# Supplementary Note: Sequential Edits to a Nanobody against an Excisionase Family DNA Binding Protein

## Starting design and its interface

The target was an excisionase family DNA binding protein from Pseudonocardiaceae, possibly one domain of a longer chain.

Target sequence: MSLEVLNNSIRDDRVEPEDEPCRTDLPRPIVLTVKEACQVLRISRWTLYDLIRARAIETITIGRSRRIPVSSVSKYIERRLAEDLQ

The binder was a nanobody, a single antibody domain that binds mainly through three loops, CDR1 to CDR3. Its residues are numbered sequentially along the chain.

Starting sequence: QVQLQESGGGLVQAGGSLRLSCAASGHTEGINYMGWFRQAPGKEREFVGAIIILVGYTSYADSVKDRFTISRDNAKNTVYLEMNNLKPEDTAVYYCAALVSREDDSGPDRFIAYWGQGTQVTVSS

Predicted complex (target, then binder):
């Protein structure tokens, strides 16, 4: 598993010309699949679901699929670093 | 083990700019996240901003949003904090932090935090 594969899932170059579906200036959120979130955090799927059940990481549903906003991962990591200060 | 070294701190006039660097060395391939925290005299250390290494996502505290920018030099295991339009309330010791996952464990206790020694930023009025 490589950084390039995950980066392509999040910062896909094909987004540039065609992925702006309308003329709005609102940013689209960057979201991860469950597998990608596990890769970013270097945790098992079981641990990720434990964190989700504990509300430590917020998620959304797109269709039938769970997605994890990159912002949720970032907030979790920020909290873990802040807790290390204690 | 990961070692973090901050540099680039100093004295600057209000409205000025300063760029901090944080160089990571040692066993750096496990670093998930690098960020900046700061501590003003008599206050708790607070979040400034961070980057998720694998995906390049940056986030910032509301107080510094639009004034501070984090970037990374992919070749050097170095992140930068570019600080613009500095204010006296930005005066603090700035610390680099990294979060590393243990590759042989699972569960919420697997993360290890590393901190730099800090670099002083002083913004004069």
């Amino acid at each position: 598993m490589s950084l390039e594969v995950l980066n392509n899932s999040i910062r896909d170059d094909r987004v540039e010309p065609e992925d702006e579906p309308c003329r709005t200036d609102l940013p689209r959120p960057i979201v991860l699949t469950v597998k990608e979130a596990c890769q970013v955090l270097r945790i098992s799927r079981w641990t990720l679901y434990d964190l989700i059940r504990a509300r430590a990481i917020e998620t959304i549903t797109i269709g039938r699929s769970r997605r994890i906003p990159v912002s949720s991962v970032s907030k979790y990591i920020e909290r873990r670093l802040a807790e290390d200060l204690q | 083990q990961v070692q973090l070294q901050e540099s680039g701190g100093g004295l600057v006039q209000a409205g000025g700019s300063l760029r901090l660097s944080c160089a990571a060395s040692g066993h750096t391939e496990g670093i998930n996240y690098m960020g900046w925290f700061r501590q003003a005299p008599g206050k708790e250390r607070e979040f400034v901003g961070a980057i998720i290494i694998l995906v390049g996502y940056t986030s910032y505290a509301d107080s510094v949003k639009d004034r501070f920018t984090i970037s990374r030099d992919n070749a050097k295991n170095t992140v930068y904090l570019e600080m613009n339009n500095l204010k006296p309330e930005d005066t603090a010791v700035y610390y680099c932090a990294a979060l590393v996952s243990r590759e042989d464990d699972s569960g919420p206790d697997r993360f290890i935090a590393y901190w730099g020694q800090g670099t002083q930023v002083t913004v004069s009025s």

The structures and the outcomes given here were all computed; none was measured in an experiment.

In the starting model, the nanobody covered a mostly greasy surface of the target with polar groups around it. In CDR1, binder Y33 lay against target I77 and L81, while N32 hydrogen-bonded to the backbone of target L41. In CDR2, I52 rested on V73 and S74, L54 on Q39 and V40, and Y57 on V70, S71 and S74; S59 hydrogen-bonded to S74. In CDR3, F111 filled a site formed by target L41, I43 and Y76, L99 sat on I77 and L81, and A113 touched D84. Framework residue W115 packed against L81 and L85 and hydrogen-bonded to D84.

Each variant below was compared with the parent sequence, meaning the best design at that point.

## 1. Variant Y33R

A change was made to the binder in CDR1: Y33R. The predicted outcome for binding was a large decline, and the parent sequence kept Y33. The tyrosine had packed against target I77 and L81, two aliphatic side chains. The variant's model settled on no reliable placement, so no contacts can be assigned to R33. A plausible inference is that a charged side chain was poorly suited to this greasy surface.

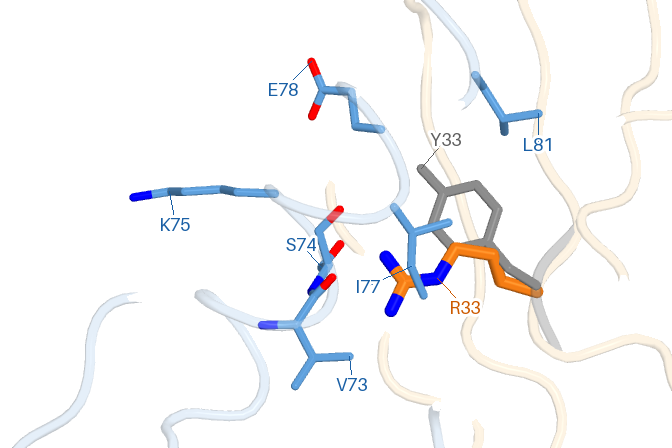
Close-up of Y33R laid onto the earlier design's pose, with the old side chain in gray, the new one in orange and target residues, including I77 and L81, in blue. The close-ups each come from a single predicted structure, whose polar contacts are dashed; the text follows the consensus of the predictions, so the two can differ.

## 2. Variant Y57L

By prediction, the CDR2 edit Y57L appeared to compromise binding severely, and Y57 was retained. In the parent sequence this tyrosine lay across target V70, S71 and S74, a surface part greasy and part polar. The position of L57 could not be modelled with confidence. Leucine is greasy but has neither an aromatic ring nor a hydroxyl, and the loss of both may have suited this mixed surface badly.

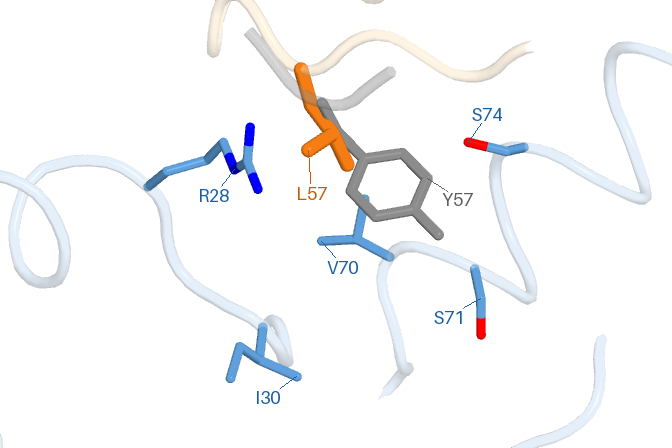
Close-up of Y57L with target residues R28, I30, V70, S71 and S74.

## 3. Variant Y57T

Set against the parent sequence, Y57T was computed to be worse, though not by the large margin of Y57L. It was not carried forward. Threonine kept a hydroxyl but was much smaller, and it touched only target V70, without the tyrosine's contacts to S71 and S74. Nearby, binder S59 lost its hydrogen bond to S74. Binder D105 and R110 each gained a hydrogen bond to target T47, which evidently did not compensate in the prediction. The likeliest reason is the lost contact area.

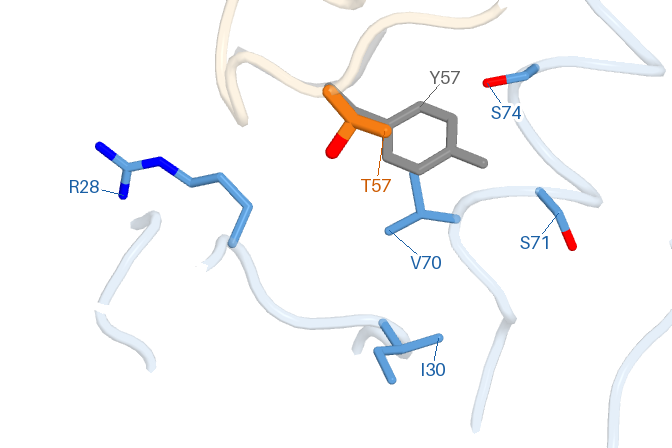
Close-up of Y57T with target residues R28, I30, V70, S71 and S74.

## 4. Variant N32V/I52L/A113P

Three changes were made to the binder together: N32V in CDR1, I52L in CDR2 and A113P in CDR3. The predicted outcome for binding was an improvement, and all three became part of the parent sequence. N32 had hydrogen-bonded to the backbone of target L41; V32 gave up that bond and packed against L41 and R42 instead. L52 kept the contacts of I52 with V73 and S74 and added V40. P113 still rested on D84, as A113 had. Binder S101 no longer packed on R42. The added greasy contact at positions 32 and 52 may have helped, but the edits were not separated, so none can be credited alone.

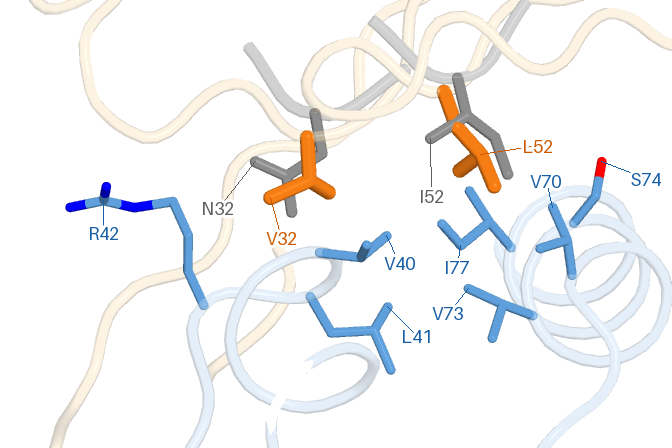
Close-up of I52L and N32V with target residues including V40, L41, R42, V73 and S74.

## 5. Variant L54Y/Y57T/R110I

By prediction, the combined edit L54Y/Y57T/R110I appeared to be neutral, and none of it was carried forward. Y54 kept the leucine's packing on target Q39 and V40 and added a hydrogen bond to Q39. T57 again touched only V70, and S59 again lost its hydrogen bond to S74. In CDR3, R110 had packed on I43 and T47 and hydrogen-bonded to T47; I110 retained only the packing on T47. Elsewhere, S101 packed on R42 and E103 hydrogen-bonded to the backbone of S44. Gains and losses may have offset one another, but the combination cannot show which mattered.

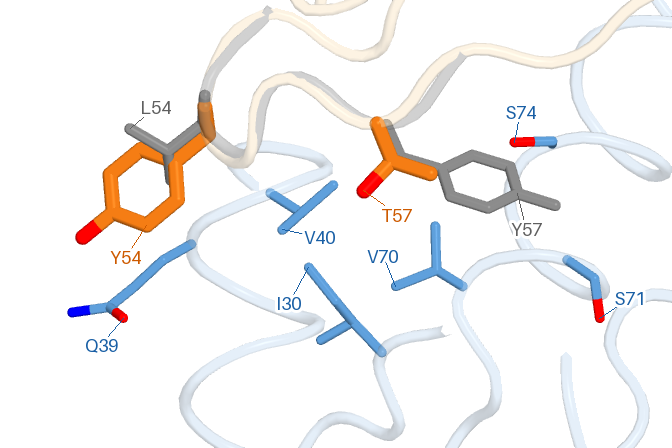
Close-up of L54Y and Y57T with target residues I30, Q39, V40, V70, S71 and S74.

## 6. Variant V100A

Set against the parent sequence, V100A was computed to be better, and A100 was carried forward. Position 100 lies in CDR3, yet neither the valine nor the smaller alanine made a steady contact with the target. The contacts therefore do not explain the gain. An effect within the nanobody itself is possible, but nothing in the interface demonstrates one.

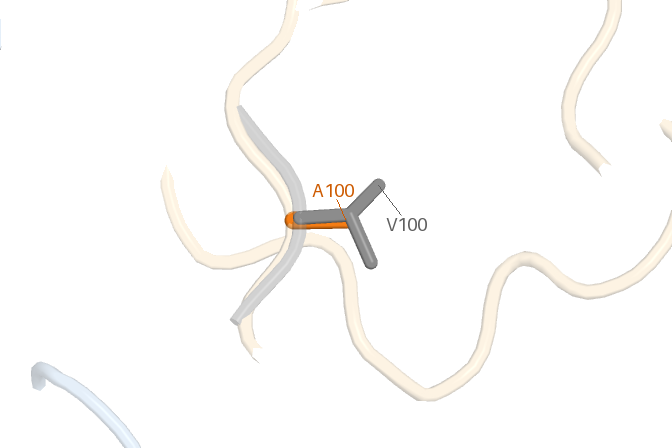
Close-up of V100A, with no target residue near enough to be drawn.

## 7. Variant R110V

A change was made to the binder in CDR3: R110V. The predicted outcome for binding was no change, and the parent sequence kept R110. The arginine had hydrogen-bonded to the backbone of target R42 and packed on I43 and T47. Valine, shorter and uncharged, touched only T47. The model thus lost several contacts without a predicted penalty, which suggests that the arginine's contacts contributed little overall.

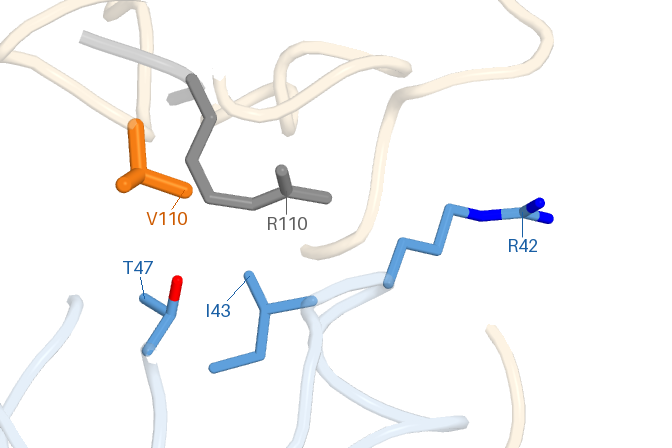
Close-up of R110V with target residues R42, I43 and T47.

## 8. Variant F111W

By prediction, the CDR3 edit F111W appeared to compromise binding, and F111 was retained. The phenylalanine had packed on target L41, I43 and Y76, with its backbone hydrogen-bonded to R80. Tryptophan kept those three packing contacts, reached I77 and hydrogen-bonded to Y76, but the backbone bond to R80 was gone. Binder S101 also lost its hydrogen bond to the backbone of L41, and R110 its packing on I43. One inference is that the bulkier ring fitted only at its neighbours' expense.

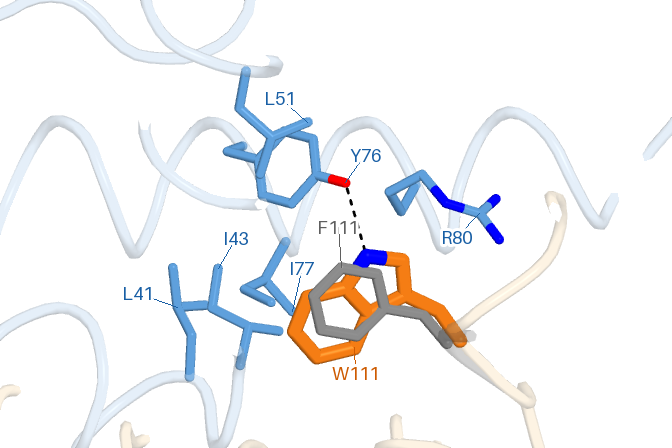
Close-up of F111W with target residues L41, I43, L51, Y76, I77 and R80.

## 9. Variant L52H/Y57F/F111M

Set against the parent sequence, L52H/Y57F/F111M was computed to be far worse, and all three edits were dropped. They altered three contact points at once: L52 on target V40, V73 and S74; Y57 on V70, S71 and S74; and F111 on L41, I43 and Y76. No dependable arrangement emerged for the variant, so its new contacts are unknown. Placing the more polar histidine among valines may have been costly, but the result cannot be assigned to any one edit.

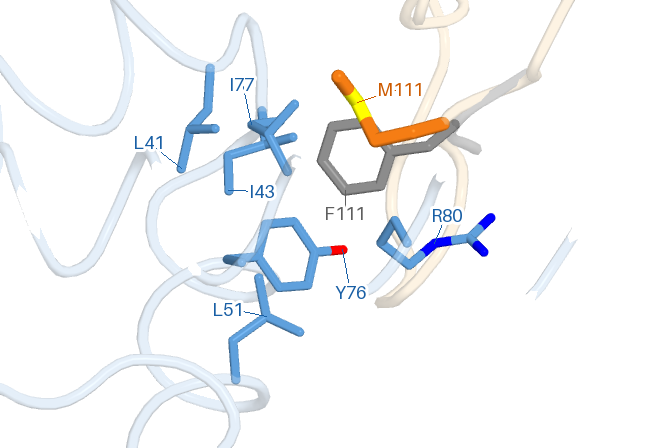
Close-up of F111M with target residues L41, I43, L51, Y76, I77 and R80.

## 10. Variant L54Q/A97E/F111M

Three changes were made to the binder together: L54Q in CDR2, with A97E and F111M in CDR3. The predicted outcome for binding was a large decline, and the parent sequence was left as it was. L54 had packed on target Q39 and V40, A97 on L81, and F111 on L41, I43 and Y76. The modelled pose was again too uncertain to give new contacts. A negative charge facing greasy L81 is one plausible problem, though the three effects remain entangled.

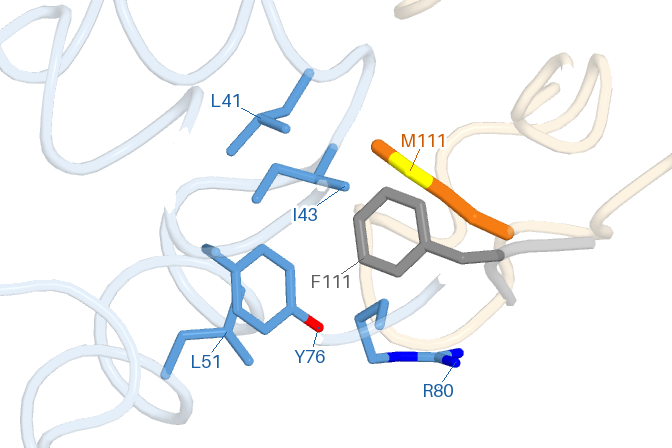
Close-up of F111M laid onto the earlier design's pose, with target residues L41, I43, L51, Y76 and R80.

## 11. Variant Y33G

By prediction, the CDR1 edit Y33G appeared to boost binding, and G33 entered the parent sequence. The tyrosine had packed on target I77 and L81; glycine, with no side chain, made only marginal contact with I77. Binder L99 gained packing on R80, while L52 lost its contact with V40. The tyrosine's bulk was evidently not required in the model. Taken with Y33R, this suggests that an empty space was tolerated here better than a large charged group.

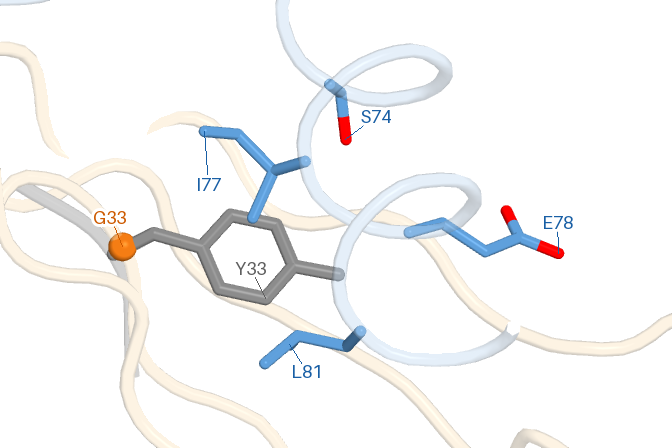
Close-up of Y33G with target residues S74, I77, E78 and L81.

## 12. Variant L52M/A98Y/F111Q

Set against the parent sequence, L52M/A98Y/F111Q was computed to be far worse, and no part of it was kept. M52 held the leucine's contacts with target V73 and S74 and added V70. Y98, like A98, came only marginally near L81. Q111 replaced the phenylalanine's packing on L41, I43 and Y76 with hydrogen bonds to the backbone of L41 and to Y76, while its own backbone stayed bonded to R80. Contacts were also lost from V55 to V40, A97 to L81 and R110 to I43. Exchanging greasy packing for polar bonds at position 111 may have contributed, but the edits were not tested apart.

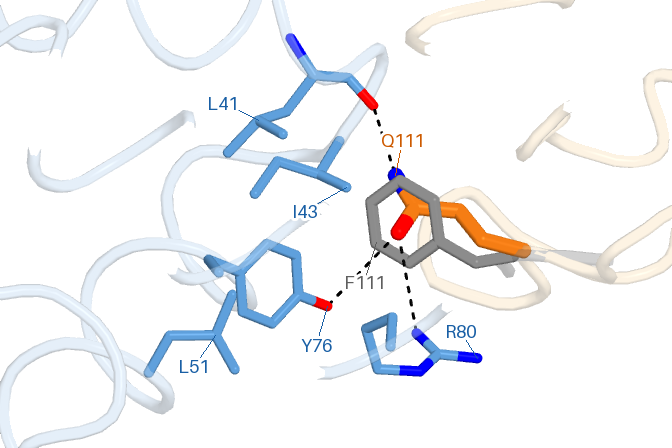
Close-up of F111Q with target residues L41, I43, L51, Y76 and R80.

## 13. Variant G30S

A change was made to the binder in CDR1: G30S. The predicted outcome for binding was no change, and G30 stayed in the parent sequence. Both glycine and serine only grazed target R42. The small added hydroxyl formed no new bond, in keeping with the flat result.

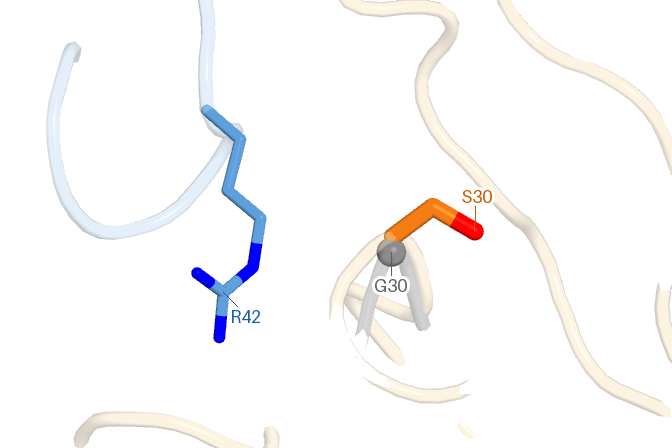
Close-up of G30S with target residue R42.

## 14. Variant I112T

By prediction, the CDR3 edit I112T appeared to be neutral, and I112 was retained. Neither the greasy isoleucine nor the more polar threonine held a steady contact with the target, so the interface offered little reason for a difference.

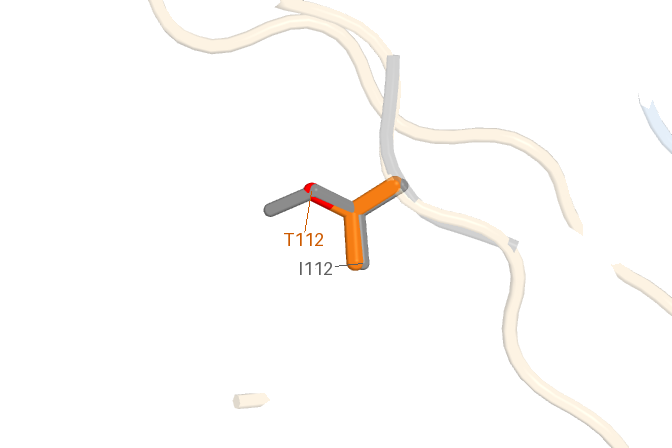
Close-up of I112T, with no target residue near enough to be drawn.

## 15. Variant G30R

Set against the parent sequence, G30R was computed to be equivalent, and it was not carried forward. The new arginine placed a positive charge near target R42, also positive, which would ordinarily be unfavourable. Binder S101 gained packing on R42 and R110 on T47, while V55 lost its contact with V40. These small shifts may have balanced out.

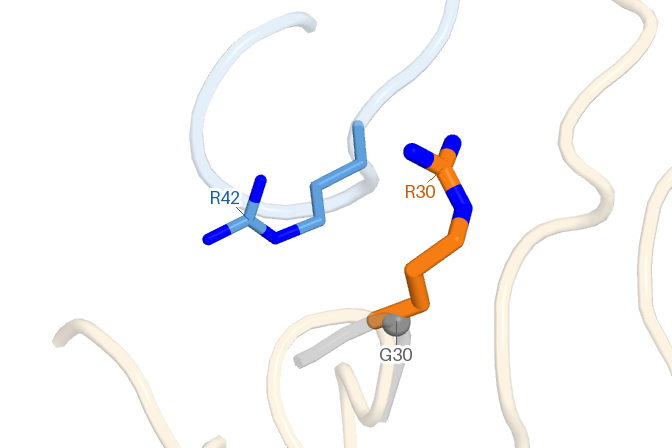
Close-up of G30R with target residue R42.

## 16. Variant S101D

A change was made to the binder in CDR3: S101D. The predicted outcome for binding was a decline, and the parent sequence kept S101. The serine's side chain had hydrogen-bonded to the backbone of target R42. Aspartate gave up that bond but packed on R42 and formed a salt bridge with it. Opposite charges normally attract, so the contacts alone do not account for the decline; the serine's backbone bond may simply have been worth more in this setting.

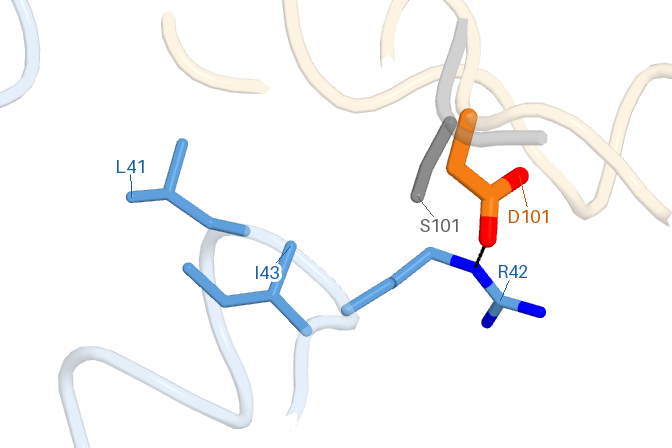
Close-up of S101D with target residues L41, R42 and I43.

## 17. Variant Y57R

By prediction, the CDR2 edit Y57R appeared to compromise binding, and Y57 was retained. Arginine packed on target I30 and V70 but lost the tyrosine's contacts with S71 and S74. Around it, L52 lost S74, V55 lost V40, and S59 lost its hydrogen bond to S74. A long, charged side chain was apparently a poor substitute for the aromatic ring here.

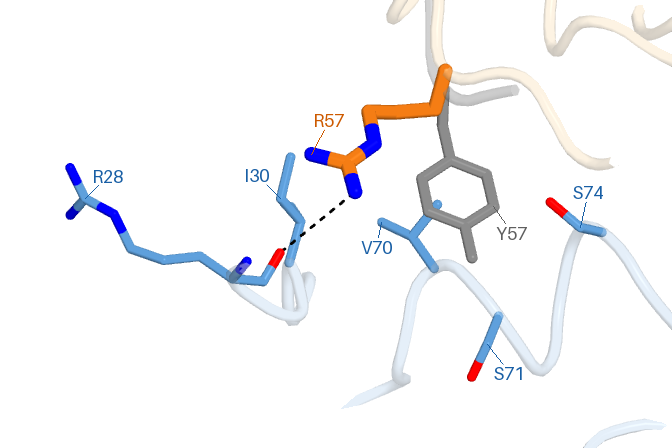
Close-up of Y57R with target residues R28, I30, V70, S71 and S74.

## Final design

The best design carried five edits relative to the start: N32V, Y33G, I52L, V100A and A113P. It was predicted to be far better than the starting design, with a confidently modelled interface.

Final sequence: QVQLQESGGGLVQAGGSLRLSCAASGHTEGIVGMGWFRQAPGKEREFVGAILILVGYTSYADSVKDRFTISRDNAKNTVYLEMNNLKPEDTAVYYCAALASREDDSGPDRFIPYWGQGTQVTVSS

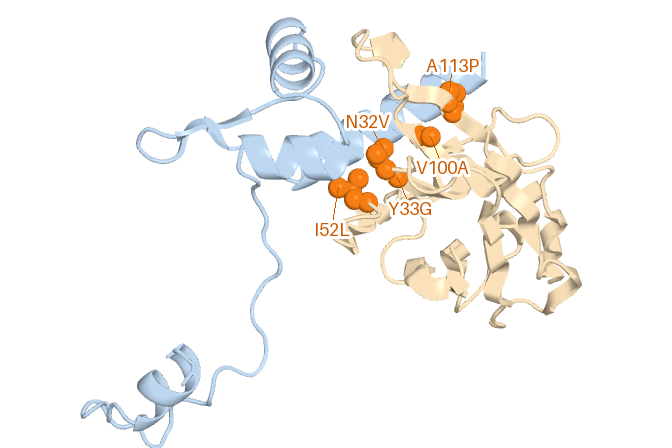
The whole final complex, with the target in pale blue, the binder in pale orange and the side chains that differ from the start as orange spheres.

## What this target wants from a binder

The predictions favor a binder that meets the target's greasy surface with well-fitted, uncharged side chains and keeps a few polar bonds at its edges.

Position 57 gave the clearest lesson. They favor tyrosine over V70, S71 and S74: leucine, threonine and arginine each did worse alone. Threonine was neutral only alongside other edits, and phenylalanine was tried only in a failing combination.

Position 111 favors phenylalanine against L41, I43 and Y76. Tryptophan was worse alone, while methionine and glutamine appeared only in combinations that fell far behind, so their own effects are less certain.

Position 33 favors a small residue near I77 and L81, and arginine there is best avoided. At position 101, serine bonded to the target's backbone was preferred to aspartate, despite the latter's salt bridge with R42.

Greasy residues at 32, 52 and 54 fit the final interface, but the evidence is shared: V32 and L52 arrived together with P113, and replacements at 52 and 54 were never tested alone. Glutamate at 97, facing L81, also carries a warning rather than a verdict.

Positions 30, 110 and 112 tolerated the single edits tried, leaving room for change. Position 100 favored alanine over valine without touching the target, a reminder that a contact list does not capture everything that shapes a predicted outcome.